Student: An arginine on one of the target's strands lies among aromatic and acidic side chains. What protein does it belong to, and how does our antibody Fv meet it?

Target sequence: MAVHGVEIWVDGANSAGIWQVSPGPSYFRQDENEVIYVLSGRMTVTPDGGEPLDVGAGDIAVFPLGWAGSWVIHETLRKVYITFG

Starting Fv: VH: QVQLVESGGGVVRPGRSLRLSCAASGFIFSNTDMNWVRQAPGKGLEWVAYISDDGSEKYYRDSVKGRFTISRDDSKNTLYLQMNSLRTEDTAVYYCARSSDIFSKFQLGPDILDVWGLGTTVTVSS VL: DIVMTQSPLSLSVTPGEPASISCRSSQSLVNSNGYTVLDWYLQKPGHSPQLLIYLVSKRLSGVPDRFSGSGSGTEYTLKISRVEAEDVGVYYCMQGLQHPYTFGQGTKLEIK

Predicted structure:
Amino acid sequence: MAVHGVEIWVDGANSAGIWQVSPGPSYFRQDENEVIYVLSGRMTVTPDGGEPLDVGAGDIAVFPLGWAGSWVIHETLRKVYITFG
Amino acid sequence: QVQLVESGGGVVRPGRSLRLSCAASGFIFSNTDMNWVRQAPGKGLEWVAYISDDGSEKYYRDSVKGRFTISRDDSKNTLYLQMNSLRTEDTAVYYCARSSDIFSKFQLGPDILDVWGLGTTVTVSS
Amino acid sequence: DIVMTQSPLSLSVTPGEPASISCRSSQSLVNSNGYTVLDWYLQKPGHSPQLLIYLVSKRLSGVPDRFSGSGSGTEYTLKISRVEAEDVGVYYCMQGLQHPYTFGQGTKLEIK
């Protein structure tokens, strides 16, 4: 997976920007609270112990601090993100 | 709901073999790196082996290289440790442990051992 | 191999009092991305180890905020602001910077 991004704003533990990732599977643990708005692409996220959820362009998704699960990027995903502590 | 359960431990004589299994549930096993960690009676934790999610990378502690083989079968959600030429110093409780990548913005962090199994006991004695 | 050295190896604490555990590494634990790969585990009596603190100071979800981690370079500290009975067990620091991953010797925490 290839990752590209631009940080538009940073203030301590809080940040906002644009992030993009190419297709592929990955497993992640969130070390910040994160809210995303998907600009383009689509993915399936499956939280530990939970059910898969499809996320695509126009969707908002929330990944609380400590969220862990699988991200499978189907089409290059581009998102606005906001992280906060 | 996320669970790792080891099995295959037992009592064996030196020079014999055992195969440990670790059954995974509650997460997408094929997307995670896995580890074996052991603990000799009354002693501390000792990392033993690592396997990447696609199986392309494997690492071992020096004292088990050439004797132990880590492997995985993603169709069965199972991690394995084949232990050959067992020695008395291999006596321990063996844990499997899941690695998670730390994700922050567009930087992937290092792996952490966030979920541990219940352990299976291996005793090597004459 | 990176050597991890803990002190003290045993600690008795009156309930409600603070506890502090030190961990020293034989080299820097900072990776090429700027993360310091130092984690803390707790093994309660009769149980498997559980992750407590990762990347020096980040608490795993569900870990009480009385636990805090700090440090840099080669010196790291786990603090418990007010020890409770459920905190008894053996605490291990671990470096995940490079294989072989290595643990400290463990620090046994007991209640007086």

Tutor: That is Arg29 of an (S)-ureidoglycine aminohydrolase cupin domain-containing protein from Actinomycetota. CDR-H3 of the heavy chain (HC) pairs with its backbone, while the light chain (LC) touches both it and nearby Asp31. Numbering runs sequentially along each chain, without an antibody scheme. All structures and binding changes here are computed predictions, not measurements.

Student: What happens with HC arginine 98 to asparagine, plus LC lysine 58 to histidine?

Tutor: Computed binding goes down, so the starting design remains the template, our best so far. There, HC Arg98 hydrogen-bonds to target Tyr27 and forms a salt bridge with Asp48, while LC Lys58 pairs with target Asp31. The mutant cannot be placed reliably, so blaming the lost charge pairs is an inference.

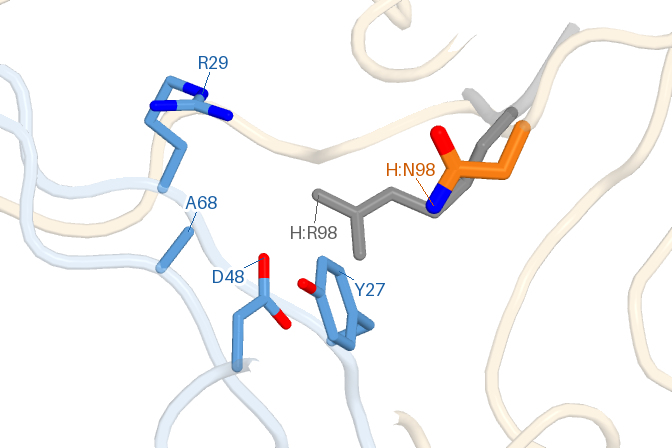
HC arginine 98 to asparagine is overlaid on the template's pose, old side chain gray and new orange, with target Tyr27, Arg29 and Asp48 in blue. Here and below, any dashes link polar atoms that lie close in one sampled model; the description keeps to bonds found in a majority of the models.

Student: And HC serine 104 to arginine with HC lysine 105 to serine?

Tutor: Predicted binding is about the same, and the template stays. In CDR-H3, Arg104 gains a salt bridge to target Asp31, while position 105 trades its bridge to target Glu7 for hydrogen bonding with Glu32. Gain and loss may cancel.

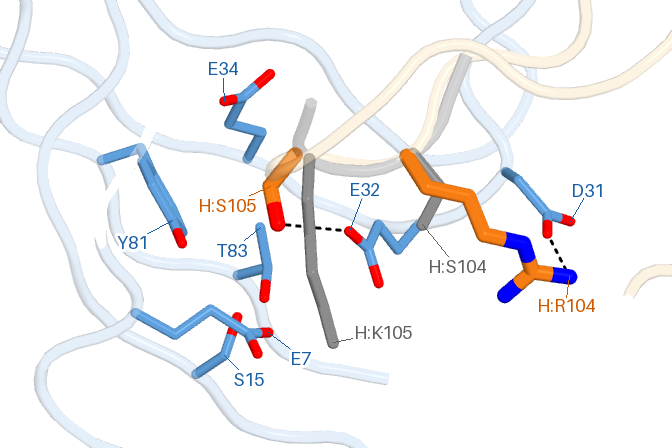
HC serine 104 to arginine and lysine 105 to serine are shown with target Glu7, Asp31, Glu32 and Tyr81.

Student: How about HC phenylalanine 103 to tyrosine and HC phenylalanine 106 to glutamine?

Tutor: The modelled interaction gets much stronger, and this mutant becomes the template. HC Tyr103 still lies against target Phe28, and now meets Gln30 and hydrogen-bonds to Lys79. HC Phe106 rested on target residues 5 to 7 and Trp19; glutamine keeps Trp19, reaches Tyr81, and hydrogen-bonds to Glu34 and Lys79. HC Lys105 loses its bridge to target Glu7. Polar groups probably suit these charges set among aromatic rings, though neither mutation can claim the gain alone.

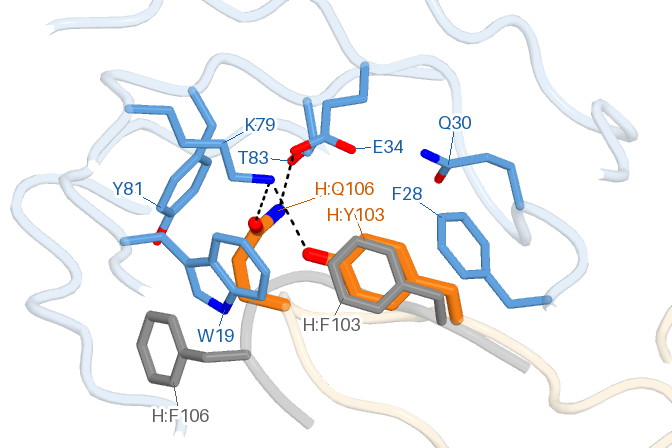
HC phenylalanine 103 to tyrosine and phenylalanine 106 to glutamine appear with target Trp19, Phe28, Glu34 and Lys79.

Student: What does HC glutamine 106 to glycine do?

Tutor: It is computed to be unfavorable, so glutamine stays. Glycine preserves the backbone hydrogen bond to target Trp19 but has no side chain to reach Glu34, Lys79 or Tyr81. New contacts elsewhere apparently fail to compensate, suggesting that the glutamine side chain itself contributes.

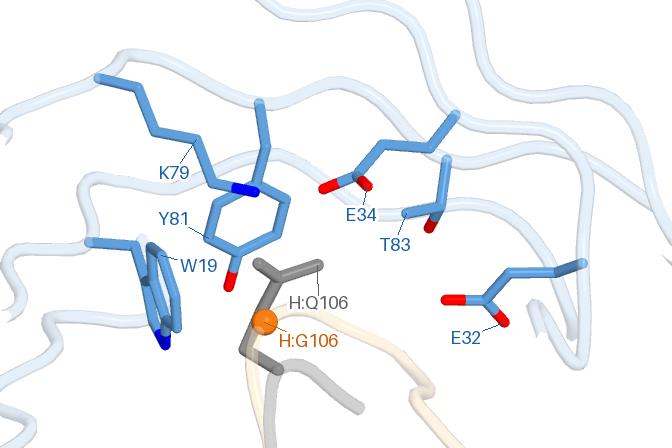
HC glutamine 106 to glycine is shown with target Trp19, Glu34, Lys79 and Tyr81.

Student: What about HC tyrosine 103 to aspartate with HC isoleucine 112 to alanine?

Tutor: That mutant is predicted to bind far more weakly and is dropped. It has no dependable pose. Since HC Ile112 only grazes target Arg29, the likelier cause is losing the tyrosine ring against target Phe28 and Gln30, but the mutations are not separated.

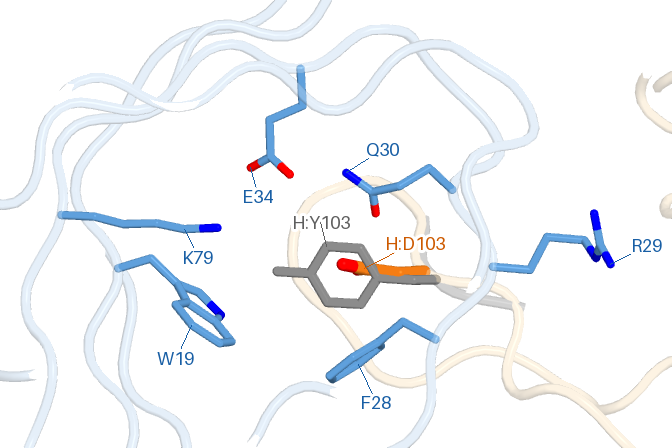
HC tyrosine 103 to aspartate appears with target Phe28, Gln30, Glu34 and Lys79.

Student: And HC serine 100 to threonine?

Tutor: Computed binding goes up sharply, giving a new template. Serine at this CDR-H3 position only brushes target Tyr27, Phe28 and Arg29, whereas threonine settles against Phe28 and Arg29. Its extra methyl group plausibly fills space beside the strand.

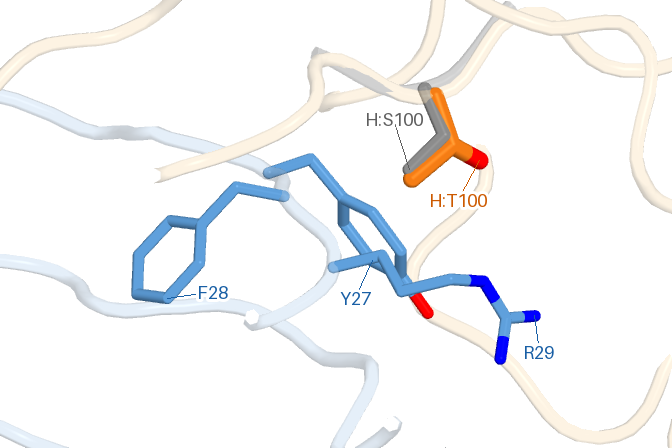
HC serine 100 to threonine is drawn beside target Tyr27, Phe28 and Arg29.

Student: In CDR-L2, what comes of LC lysine 58 to asparagine and LC leucine 60 to aspartate?

Tutor: The modelled interaction gets much weaker, so neither is kept. LC Asn58 loses the salt bridge to target Asp31, and LC Asp60 replaces leucine's packing against target Arg29 with a salt bridge. The new charge pair seemingly cannot repay those losses.

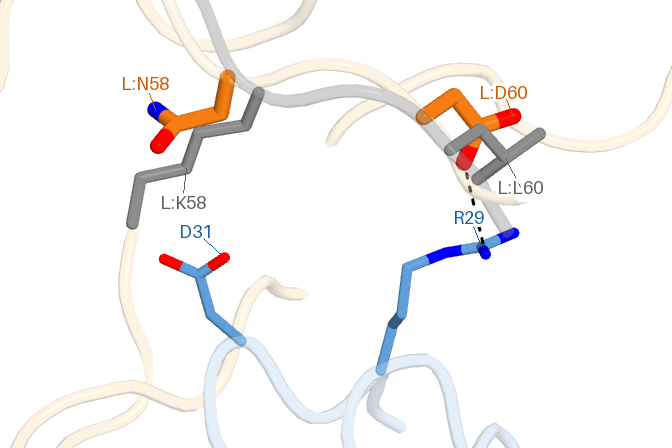
LC lysine 58 to asparagine and leucine 60 to aspartate appear with target Arg29 and Asp31.

Student: In CDR-H1, how does HC threonine 32 to histidine fare?

Tutor: It is computed to be strongly unfavorable, and threonine stays. Either residue touches target Tyr27, but with histidine, HC Val2, Gly26 and Ile28 lose their respective contacts with target Asp48, Gly49 and Thr46. The bulkier ring may push this edge of the antibody away.

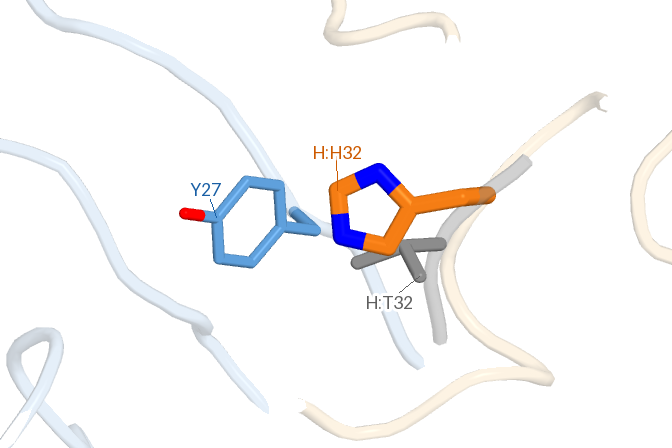
HC threonine 32 to histidine is shown beside target Tyr27.

Student: What about HC serine 104 to lysine with LC serine 61 to leucine?

Tutor: Computed binding is essentially unchanged, as is the template. HC Lys104 adds a salt bridge to target Asp31, while LC Lys58 loses its packing there. LC residue 61 only skims target Leu65 and Gly66 either way. As with arginine, a positive charge at HC 104 brings no evident benefit, perhaps because Asp31 already has a partner.

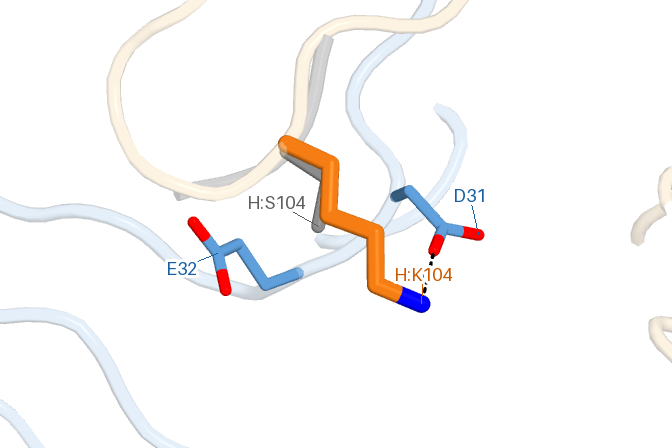
HC serine 104 to lysine is drawn with target Asp31 and Glu32.

Student: And HC threonine 100 to alanine?

Tutor: The mutant is predicted to bind more weakly, so the template keeps threonine. Alanine touches target Tyr27 but gives up Phe28 and Arg29, and HC Asn31 slips off Tyr27. Together with serine's result, this suggests that a branched side chain fits better.

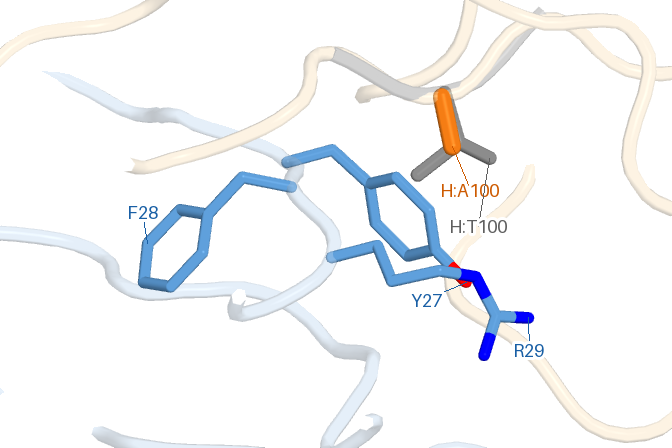
HC threonine 100 to alanine appears beside target Tyr27, Phe28 and Arg29.

Student: What does HC arginine 98 to lysine give?

Tutor: Computed binding goes down steeply, and arginine stays. No reliable pose emerges to explain it. Lysine keeps the charge, so I infer that arginine's reach and flat, hydrogen-bonding guanidinium group matter for engaging target Tyr27 and Asp48 together.

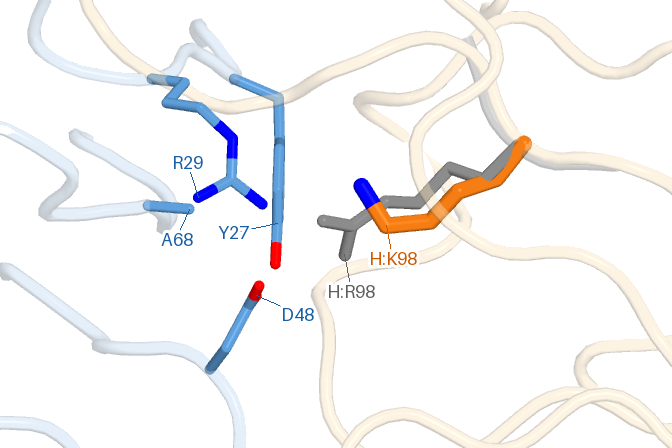
HC arginine 98 to lysine is overlaid on the template's pose with target Tyr27, Arg29 and Asp48.

Student: How about HC asparagine 31 to leucine with HC threonine 100 to valine?

Tutor: This mutant is predicted to bind more tightly and becomes the template. HC Leu31 gives up a hydrogen bond to target Ser70 and lies against Pro25 and Tyr27, whose rings suit a nonpolar neighbor. HC Val100 keeps threonine's branched shape but shifts from target Phe28 and Arg29 to Tyr27. Alanine shifts likewise, so that contact alone doesn't explain the gain, and either mutation could be responsible.

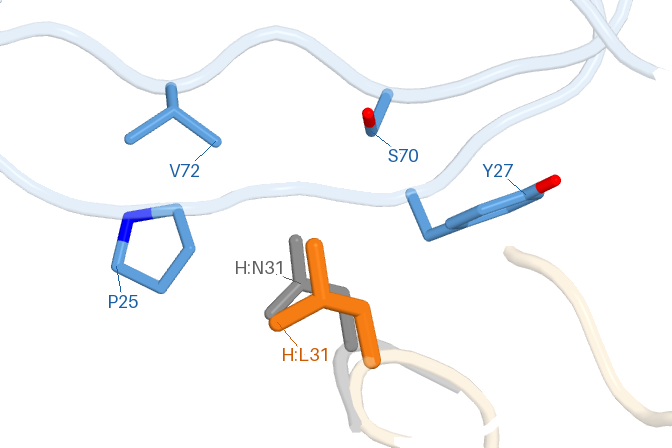
HC asparagine 31 to leucine is shown with target Pro25, Tyr27, Ser70 and Val72.

Student: And HC arginine 98 to glutamate with HC tyrosine 103 to methionine?

Tutor: The pair is computed to be highly unfavorable and is not kept. HC Glu98 loses the bonds to target Tyr27 and Asp48, and that aspartate may repel it. HC Met103 retains tyrosine's packing and backbone pairing but lacks the hydrogen bond to target Lys79. Both mutations could contribute.

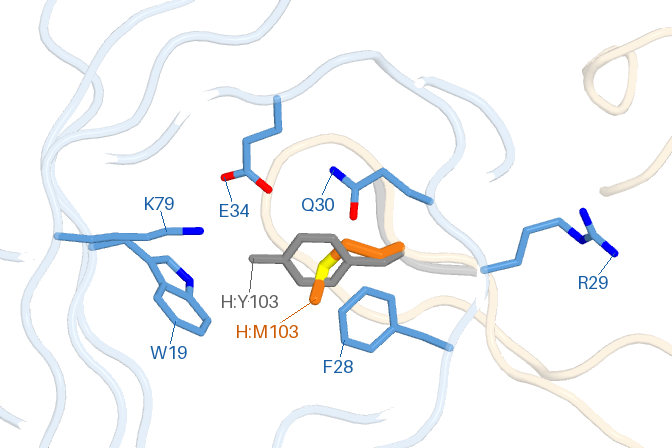
HC tyrosine 103 to methionine appears with target Phe28, Gln30 and Lys79.

Student: What happens with HC isoleucine 112 to lysine and HC aspartate 114 to tryptophan?

Tutor: The modelled interaction gets far weaker, so the template stands. HC Trp114 still leans on target Arg29 but cannot form aspartate's salt bridge, and LC Leu60 loses its contact there. HC Lys112 finds no steady partner, where isoleucine grazed Arg29. Removing an acid and adding a base near an arginine probably spoils the charge balance.

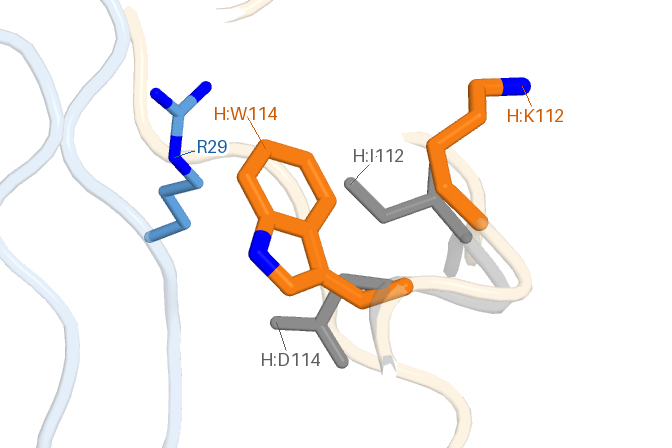
HC isoleucine 112 to lysine and aspartate 114 to tryptophan are drawn with target Arg29.

Student: And HC leucine 31 to tyrosine with LC leucine 60 to glutamine?

Tutor: Computed binding goes down a long way, and both leucines stay. HC Tyr31 extends beyond target Pro25 and Tyr27 to Ser70 and Val72, but LC Gln60 hardly reaches target Arg29, and HC Asp114 stops packing against it. Both mutants that make LC 60 polar fare poorly, which hints that leucine matters, although neither isolates it.

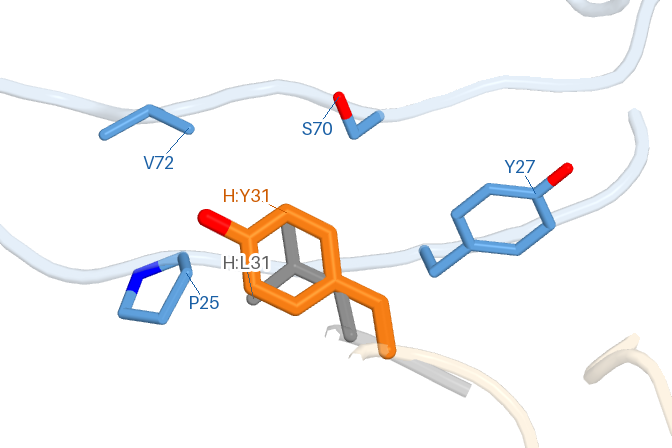
HC leucine 31 to tyrosine is shown with target Pro25, Tyr27, Ser70 and Val72.

Student: Which design is best overall?

Tutor: The one carrying HC Leu31, Val100, Tyr103 and Gln106, with LC unchanged. It is predicted to bind far more tightly than the start, and its interface is modelled with confidence.

Its sequence: VH: QVQLVESGGGVVRPGRSLRLSCAASGFIFSLTDMNWVRQAPGKGLEWVAYISDDGSEKYYRDSVKGRFTISRDDSKNTLYLQMNSLRTEDTAVYYCARSVDIYSKQQLGPDILDVWGLGTTVTVSS VL: DIVMTQSPLSLSVTPGEPASISCRSSQSLVNSNGYTVLDWYLQKPGHSPQLLIYLVSKRLSGVPDRFSGSGSGTEYTLKISRVEAEDVGVYYCMQGLQHPYTFGQGTKLEIK

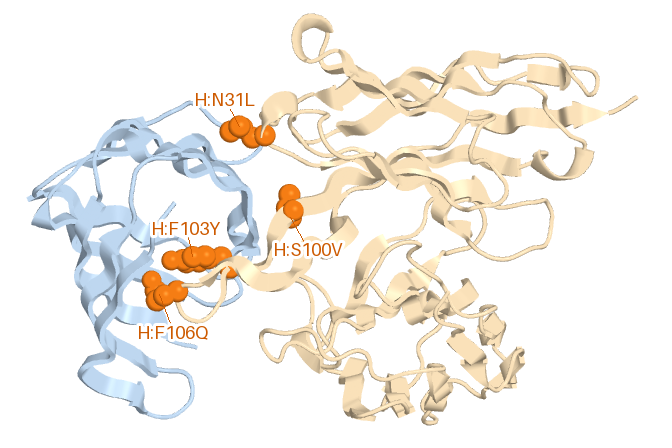
The whole final complex shows the target in pale blue and the antibody in pale orange, with side chains that differ from the start as orange spheres.

Student: So what does this target want from a binder?

Tutor: The predictions favor a CDR-H3 that pairs with the backbone at target Arg29 and Asp31. They favor tyrosine at HC 103 and glutamine at HC 106, which combine packing with hydrogen bonds to the target's Glu34 and Lys79 patch. HC 100 suits a small branched residue, and HC 31 may suit leucine. Keep HC Arg98 for target Tyr27 and Asp48. Paired mutations also support HC Asp114 and LC Leu60 around target Arg29, and LC Lys58 beside target Asp31.

The predictions argue against histidine's bulk at HC 32, stripping the side chain from HC 106, and replacing HC Arg98 even with lysine. An added salt bridge or a wider contact does not by itself promise stronger computed binding.